Client: The chemical problem on DhaM, the phosphoryl donor subunit of PEP-dependent dihydroxyacetone kinase 1 from Listeria innocua serovar 6a, is that greasy and acidic side chains lie close together. A binder has to cover the first without stranding the second away from water.

The target sequence is: MAKPYGVVIISHSKDVAKGVHDIIKEIAPDVSITHAGGTEDGRIGTSFDTVNEAIESNEADKVYTFYDLGSAKMNIETVEEISEKEIILFNAPILEGAYATAAQIQMDEKPEVIAANLKTIEIK

The starting design, a 64-residue minibinder, is: MSRRERIERRIRLLRKMMTYIYASMKEVDENADHASDEDKEEYKSQLRSDLRFIDMLIAELEAQ

A model of the two together, with the target as the first chain:
Amino acid sequence: MAKPYGVVIISHSKDVAKGVHDIIKEIAPDVSITHAGGTEDGRIGTSFDTVNEAIESNEADKVYTFYDLGSAKMNIETVEEISEKEIILFNAPILEGAYATAAQIQMDEKPEVIAANLKTIEIK
Amino acid sequence: MSRRERIERRIRLLRKMMTYIYASMKEVDENADHASDEDKEEYKSQLRSDLRFIDMLIAELEAQ
Repeated sequence: MAKPYGVVIISHSKDVAKGVHDIIKEIAPDVSITHAGGTEDGRIGTSFDTVNEAIESNEADKVYTFYDLGSAKMNIETVEEISEKEIILFNAPILEGAYATAAQIQMDEKPEVIAANLKTIEIK
Repeated sequence: MSRRERIERRIRLLRKMMTYIYASMKEVDENADHASDEDKEEYKSQLRSDLRFIDMLIAELEAQ
């Protein structure tokens, strides 16, 4: 059964993005989880194209996005300007935020409860 | 897969994630020339928070 929400993981490190994906897919096998990390040449950073592909290839029309730095957030915001998807950003630790959110989506938790729980771990 | 085997696989994934985090923190110190010192510290601070989260998850799994 397709879940109404997905998770997108955007990191400045390709390996960190993949690692977060693999951990949360283990606990949320029915959730669409996509990721992007690093520049196109594999260095620390992000690129618009890889971020856009991670968001647009996610099976869900509504996606929670988790990122590790402001420049990754800026790429997500740029995708948001052109995407037909609902893109939800929380400034939470990338693994903890994605883990908690994916687990709640897997269990069909209500989005207002997910948001309330994410607020408790939000980075200020 | 048994419950025990599932727990062991999750711990392996979490430990592998720790190695990725340590490597990424080292790489940003050495190779992220276009990032400010403040951006580098924010990145590492977030990853340290995730290391603490991983420690908690491993401890919970080991108690089962």

Consultant: Binder helix 1 lies along the target helix running from Asp15 to Glu26. Binder helix 2 meets the target's Asp68, Leu69 and the stretch from Pro93 to Tyr99. Every structure and outcome here reflects a computed picture of the interface, not a laboratory measurement.

Client: What happens with Ser49 to Trp and Phe53 to Leu, both in helix 2?

Consultant: The pair is predicted to impair binding severely, so the starting design stays. Trp49 keeps serine's contact with target Pro93 and adds a hydrogen bond to Glu96. Leu53 still meets target Leu95 and Glu96 but, unlike phenylalanine, misses Tyr99. Either the lost aromatic ring or the new bulk could be responsible.

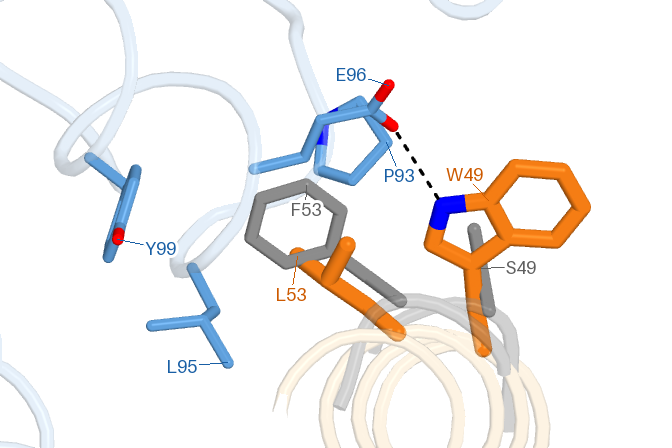
Phe53 to Leu and Ser49 to Trp near target Pro93, Leu95, Glu96 and Tyr99, with old side chains gray, new ones orange and target residues blue. Throughout, dashed lines are the polar contacts of just the one model drawn; the text goes by what most predictions agree on, which may be fewer bonds.

Client: And Tyr20 to Ala, in helix 1?

Consultant: That is expected to help, and the mutant becomes the best design so far. Tyrosine lies against target Asp15 and Gly19, whereas alanine keeps only Asp15. Glycine lets a neighboring helix come close, so a small side chain plausibly fits here better than a large ring.

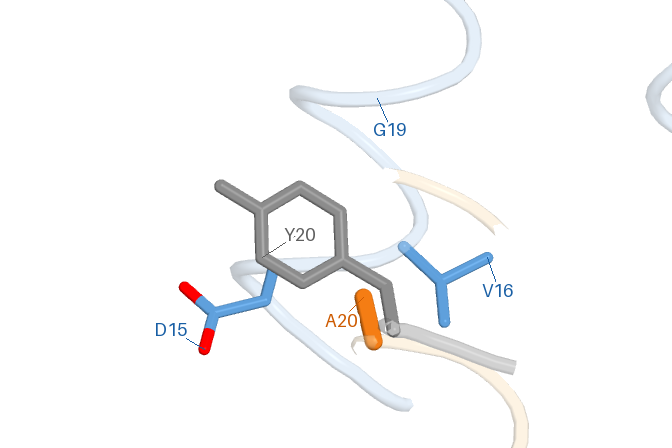
Tyr20 to Ala beside target Asp15, Val16 and Gly19.

Client: What about Leu13 to Gln with Asp50 to Ala, one in each helix?

Consultant: Together they are predicted to improve binding, and both are kept. Leu13 rests on target Asp22 and Glu26, while Gln13 hydrogen bonds to the Asp22 backbone and touches Ile23. Ala50 gives up aspartate's hydrogen bond to the backbone of target Leu95 but stays against that residue. Removing a charge from greasy surroundings may be the benefit, though neither mutation is isolated.

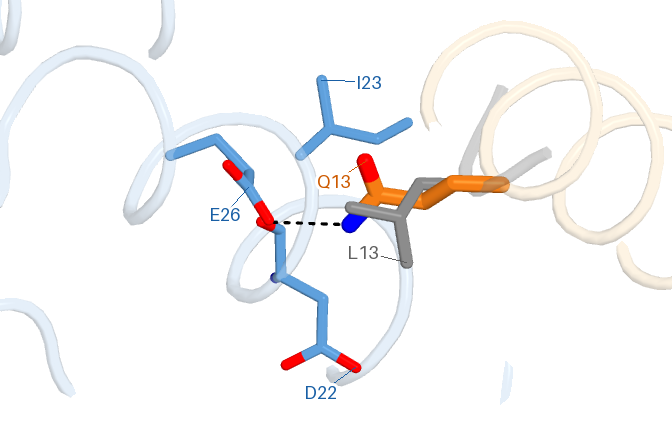
Leu13 to Gln beside target Asp22, Ile23 and Glu26.

Client: Suppose we add Ser24 to Trp, Glu27 to Asp and Leu57 to Trp?

Consultant: This mutant is expected to hurt badly and is dropped. Beforehand, Ser24 grazes target Ser13, Val16 and Ile44, Glu27 meets target Ile44, and Leu57 meets target Tyr99. Afterward the binder cannot be placed reliably, so crowding by the tryptophans is only a guess.

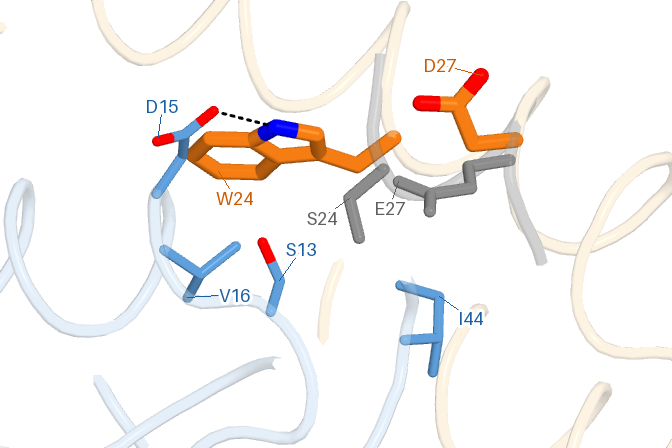
Ser24 to Trp and Glu27 to Asp near target Ser13, Asp15, Val16 and Ile44.

Client: How does Gln13 to Ala fare alone?

Consultant: It is predicted to impair binding, so glutamine stays. Alanine loses the hydrogen bond to the backbone of target Asp22 and only brushes Ile23. This position seems to need a side chain long enough to reach the target helix.

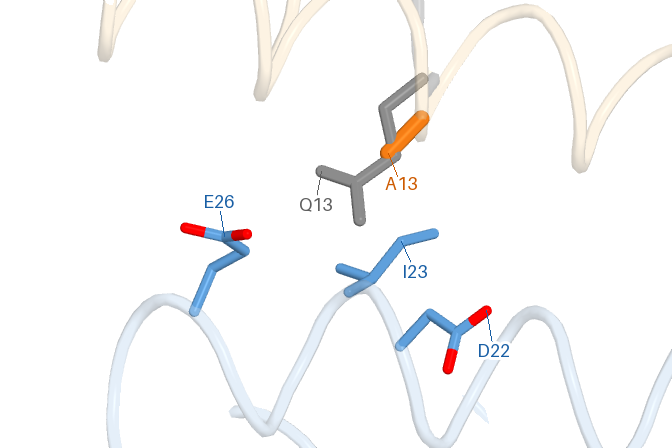
Gln13 to Ala opposite target Asp22, Ile23 and Glu26.

Client: And Gln13 to Leu, Ala35 to Leu and Ala50 to Met?

Consultant: The combination is expected to help, and all three enter the best design so far. Leu13 trades the hydrogen bond for contact with target Asp22, Ile23 and Glu26. In the binder's loop, Leu35 just reaches target Ile44, where alanine has no lasting contact. Met50 extends beyond target Leu95 to Val16 and Ile94. A flexible, nonpolar chain filling that patch is an attractive explanation, but the credit belongs to the set.

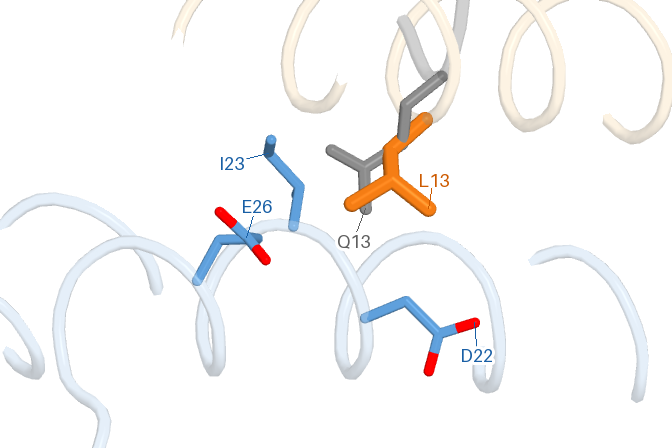
Gln13 to Leu with target Asp22, Ile23 and Glu26.

Client: What of Arg9 to His, Tyr43 to Arg and Gln46 to Leu?

Consultant: They are predicted to impair binding greatly, and none is kept. Arg9 normally forms a salt bridge with target Glu26. In helix 2, Tyr43 covers target His12, Ile44 and Asp68, and Gln46 also meets that aspartate. The mutant has no dependable bound arrangement, so the damage cannot be traced to one mutation.

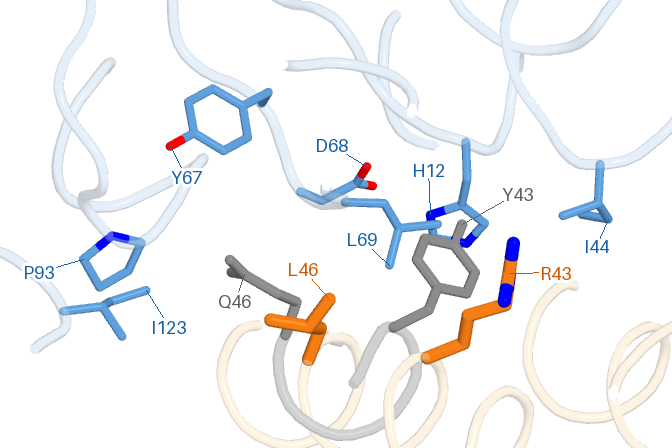
Tyr43 to Arg and Gln46 to Leu among target His12, Ile44, Asp68 and Leu69.

Client: How about Leu14 to Ile, Ser24 to Gly and Asn31 to Lys?

Consultant: These are expected to hurt and are set aside. Ile14 meets target Ile23 as leucine does, Gly24 loses serine's faint contacts, and loop position 31 has no steady partner either way. Binder Arg10 also loses its salt bridge to target Glu26. Glycine and beta-branched isoleucine suit helices less well than the residues they replace, which may unsettle helix 1.

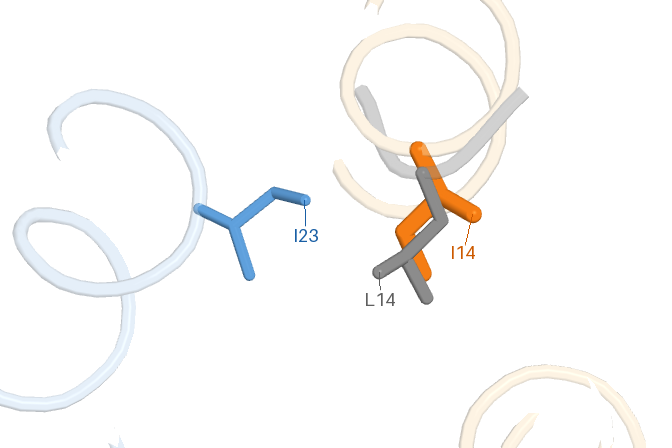
Leu14 to Ile beside target Ile23.

Client: What do Arg10 to Met and His34 to Glu do?

Consultant: Predicted binding hardly moves, and the best design so far stands. Met10 lacks arginine's salt bridge and hydrogen bond to target Glu26 but still lies against it and Ile23. In the loop, Glu34 loses histidine's hydrogen bonds to target Arg43 and the Ile44 backbone. Those polar links appear dispensable.

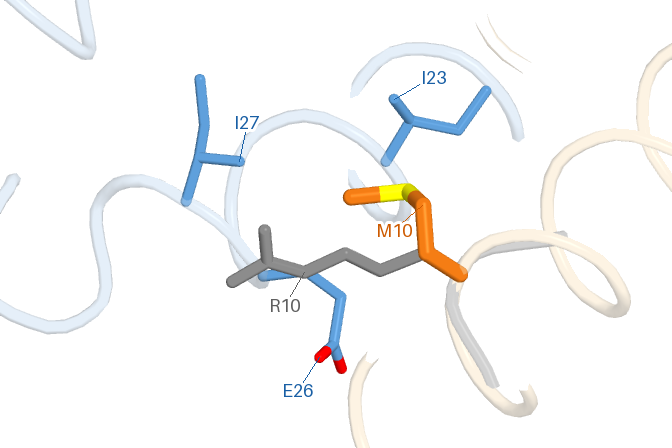
Arg10 to Met near target Ile23, Glu26 and Ile27.

Client: And Leu14 to Gln with His34 to Gln?

Consultant: No real change is expected, so neither is adopted. Gln14 preserves the contact with target Ile23, presumably through its methylene groups. Gln34 keeps the hydrogen bond to the backbone of target Ile44 while letting go of Arg43.

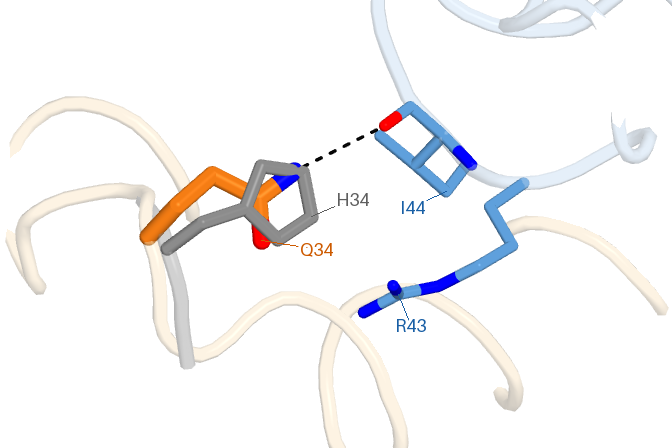
His34 to Gln beside target Arg43 and Ile44.

Client: What follows from Met50 to Ala and Phe53 to Asn?

Consultant: That pair is predicted to impair binding sharply and is discarded. Ala50 loses target Val16 and Ile94 and scarcely reaches Leu95. Asn53 gains a hydrogen bond to the backbone of target Glu96 but loses Tyr99. Both remove nonpolar surface from helix 2, and the added bond apparently cannot compensate.

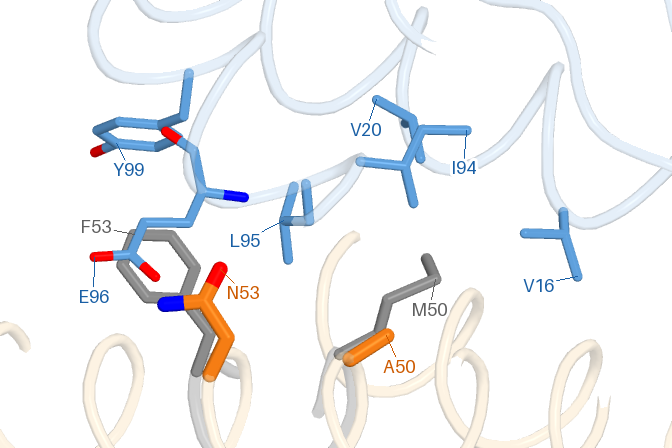
Phe53 to Asn and Met50 to Ala near target Val16, Ile94, Leu95, Glu96 and Tyr99.

Client: Consider Arg10 to Trp, Ile21 to Val and Ser24 to Trp, all in helix 1.

Consultant: The mutant is expected to hurt a great deal and goes no further. Trp10 spreads over target Ile23, Glu26 and Ile27 without the salt bridge, and Val21 loses a light touch on target Val16. Trp24 presses on target Asp15 and Val16, where serine only skims the surface. Meanwhile binder Leu13 loses target Asp22 and Ile23, suggesting that the added bulk displaces the helix.

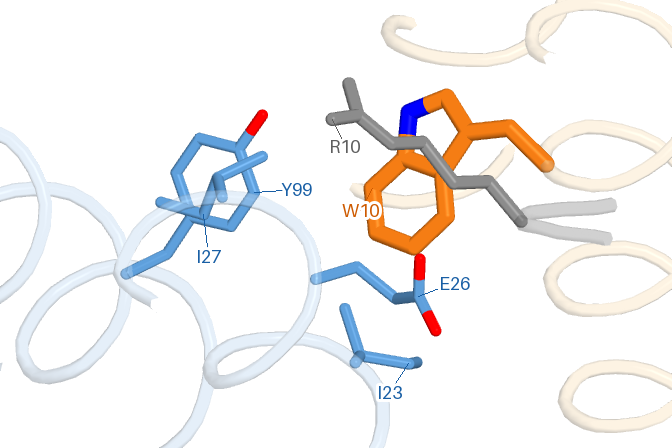
Arg10 to Trp among target Ile23, Glu26, Ile27 and Tyr99.

Client: What about Met17 to Leu and Asp39 to Glu?

Consultant: They are predicted to improve binding slightly, and both carry forward. Leu17 keeps methionine's contacts with target Gly19 and Val20, gains Val16, and gives up Ile23 and Leu95. In helix 2, Glu39 touches target Leu69 less than aspartate does. The less flexible leucine may suit this spot, but the contacts do not clearly explain the small gain.

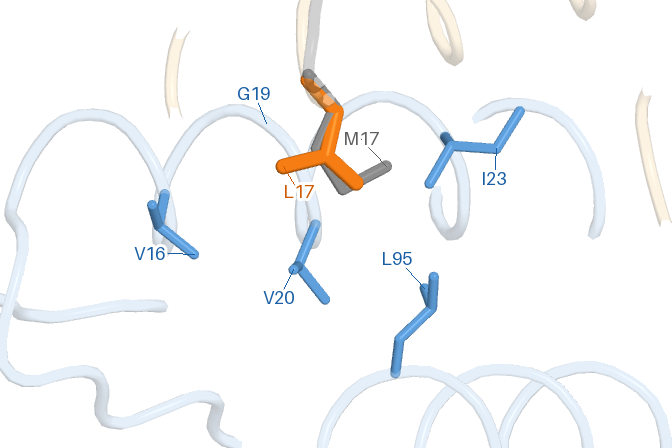
Met17 to Leu with target Val16, Gly19, Val20, Ile23 and Leu95.

Client: And Tyr43 to Ser by itself?

Consultant: Binding is expected to stay about level, and tyrosine remains. Serine retains target His12 but loses Ile44, Asp68 and Leu69. Elsewhere, binder Ser24 gains a hydrogen bond to target His12, and binder Val28 and His34 settle against target Ile44. Either these compensate or the ring contributes less than its footprint suggests.

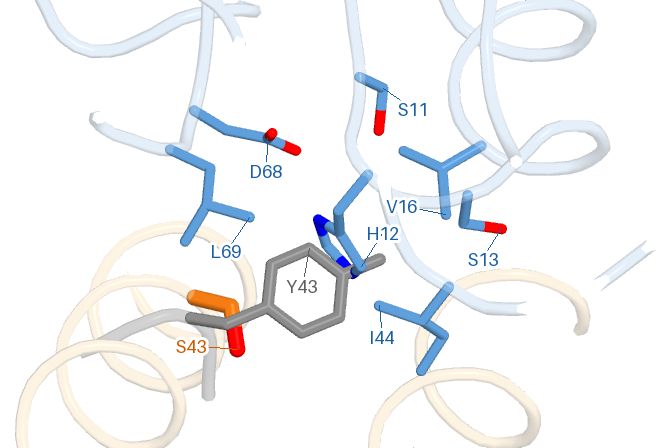
Tyr43 to Ser near target His12, Ile44, Asp68 and Leu69.

Client: How do Arg6 to Phe and Leu14 to Val compare?

Consultant: They are expected to hurt, though with some doubt, and are left out. Position 6 only grazes target Glu26 either way, and Val14 still meets target Ile23. Binder Arg10 loses contacts with target Ile23 and Glu26, while binder Lys16 nears the like charge of target Lys18. Beta branching at position 14 is again a suspect, though unproven.

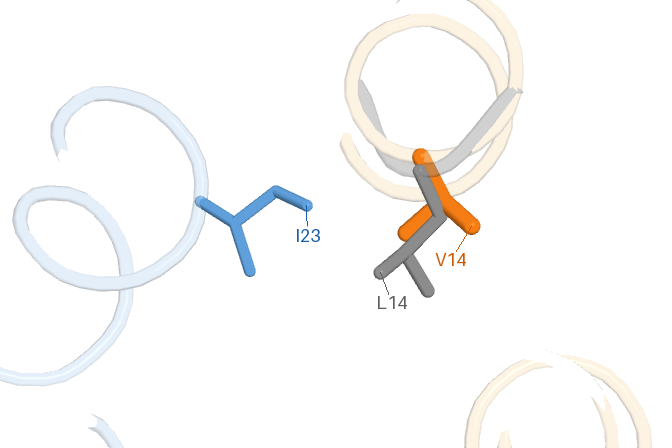
Leu14 to Val beside target Ile23.

Client: What happens with Arg10 to Asn and Asn31 to Trp?

Consultant: The prediction is essentially unchanged, so neither is taken up. Asn10 touches target Glu26 but loses the salt bridge, Ile23 and Ile27. Trp31 finds no lasting partner, whereas asparagine brushes target Arg43. Bulk is probably tolerated there because it stays clear of the interface.

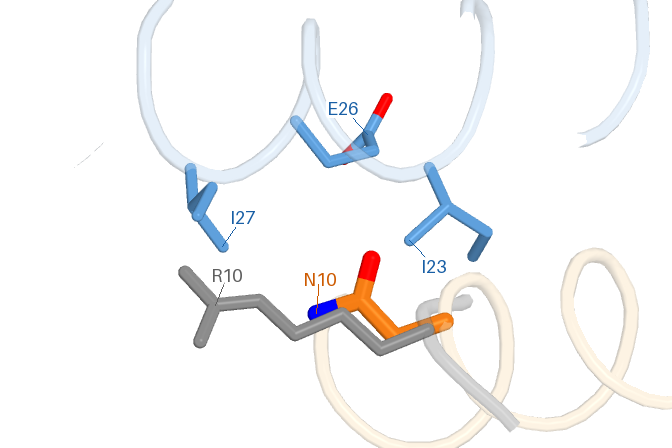
Arg10 to Asn opposite target Ile23, Glu26 and Ile27.

Client: And His34 to Asn alone?

Consultant: It is expected neither to help nor to hurt, and histidine stays. Asparagine keeps the hydrogen bond to the backbone of target Ile44 and loses the contacts with Arg43, which therefore seem to add little.

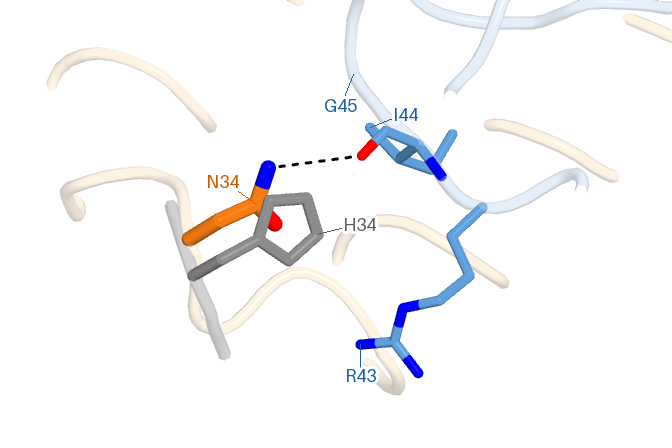
His34 to Asn near target Arg43, Ile44 and Gly45.

Client: What about Arg10 to Leu, Ser24 to Thr and Ser45 to Lys?

Consultant: Predicted binding is much the same, leaving the best design so far in place. Leu10 covers target Ile23, Glu26 and Ile27 as arginine does, minus the salt bridge. Thr24 firms up serine's light contacts with target Ser13 and Val16, hydrogen bonding to the former. Position 45 in helix 2 stays off the target. Binder Phe53 loses target Tyr99, possibly offsetting a gain.

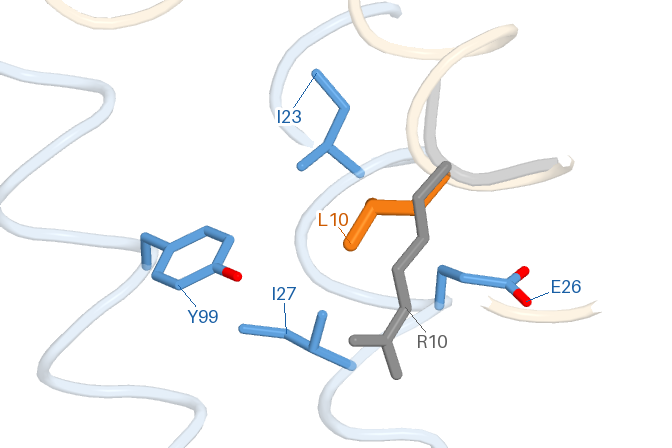
Arg10 to Leu with target Ile23, Glu26, Ile27 and Tyr99.

Client: Which design comes out best overall?

Consultant: The one carrying Met17 to Leu, Tyr20 to Ala, Ala35 to Leu, Asp39 to Glu and Asp50 to Met. It is predicted to bind far better than the start, with a confidently modelled interface.

Its sequence is: MSRRERIERRIRLLRKLMTAIYASMKEVDENADHLSDEEKEEYKSQLRSMLRFIDMLIAELEAQ

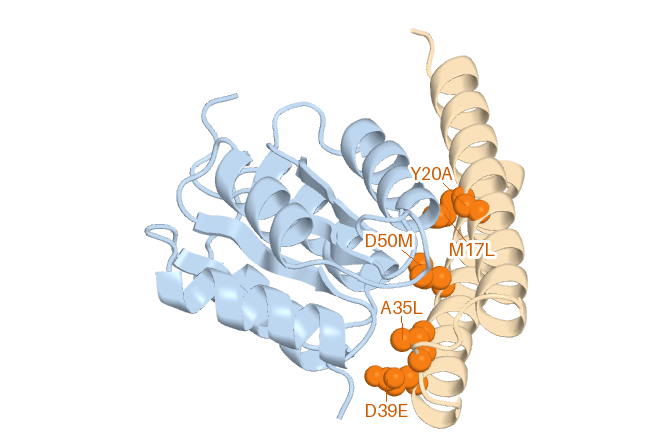
The whole final complex, with the target pale blue, the binder pale orange and side chains that differ from the start as orange spheres.

Client: So what does this target want from a binder?

Consultant: The predictions favor close, mostly nonpolar packing from both helices. On helix 1, that means a small residue at position 20, leucine at 17 against target Val16, Gly19 and Val20, and enough length at 13 to reach target Asp22 and Ile23. On helix 2, they favor Met50 and aromatic Phe53 around target Leu95, although that evidence comes from combined mutations.

Binder positions 10 and 34 accept several side chains, and 43 accepts serine, so a visible contact need not be an important one. The predictions argue against alanine at 13 and against shrinking 50 and 53 together. Tryptophan at 24, beta branching at 14, and the joint replacement of Arg9, Tyr43 and Gln46 appear only in poorer mutants, so they are best avoided, though individual blame remains uncertain.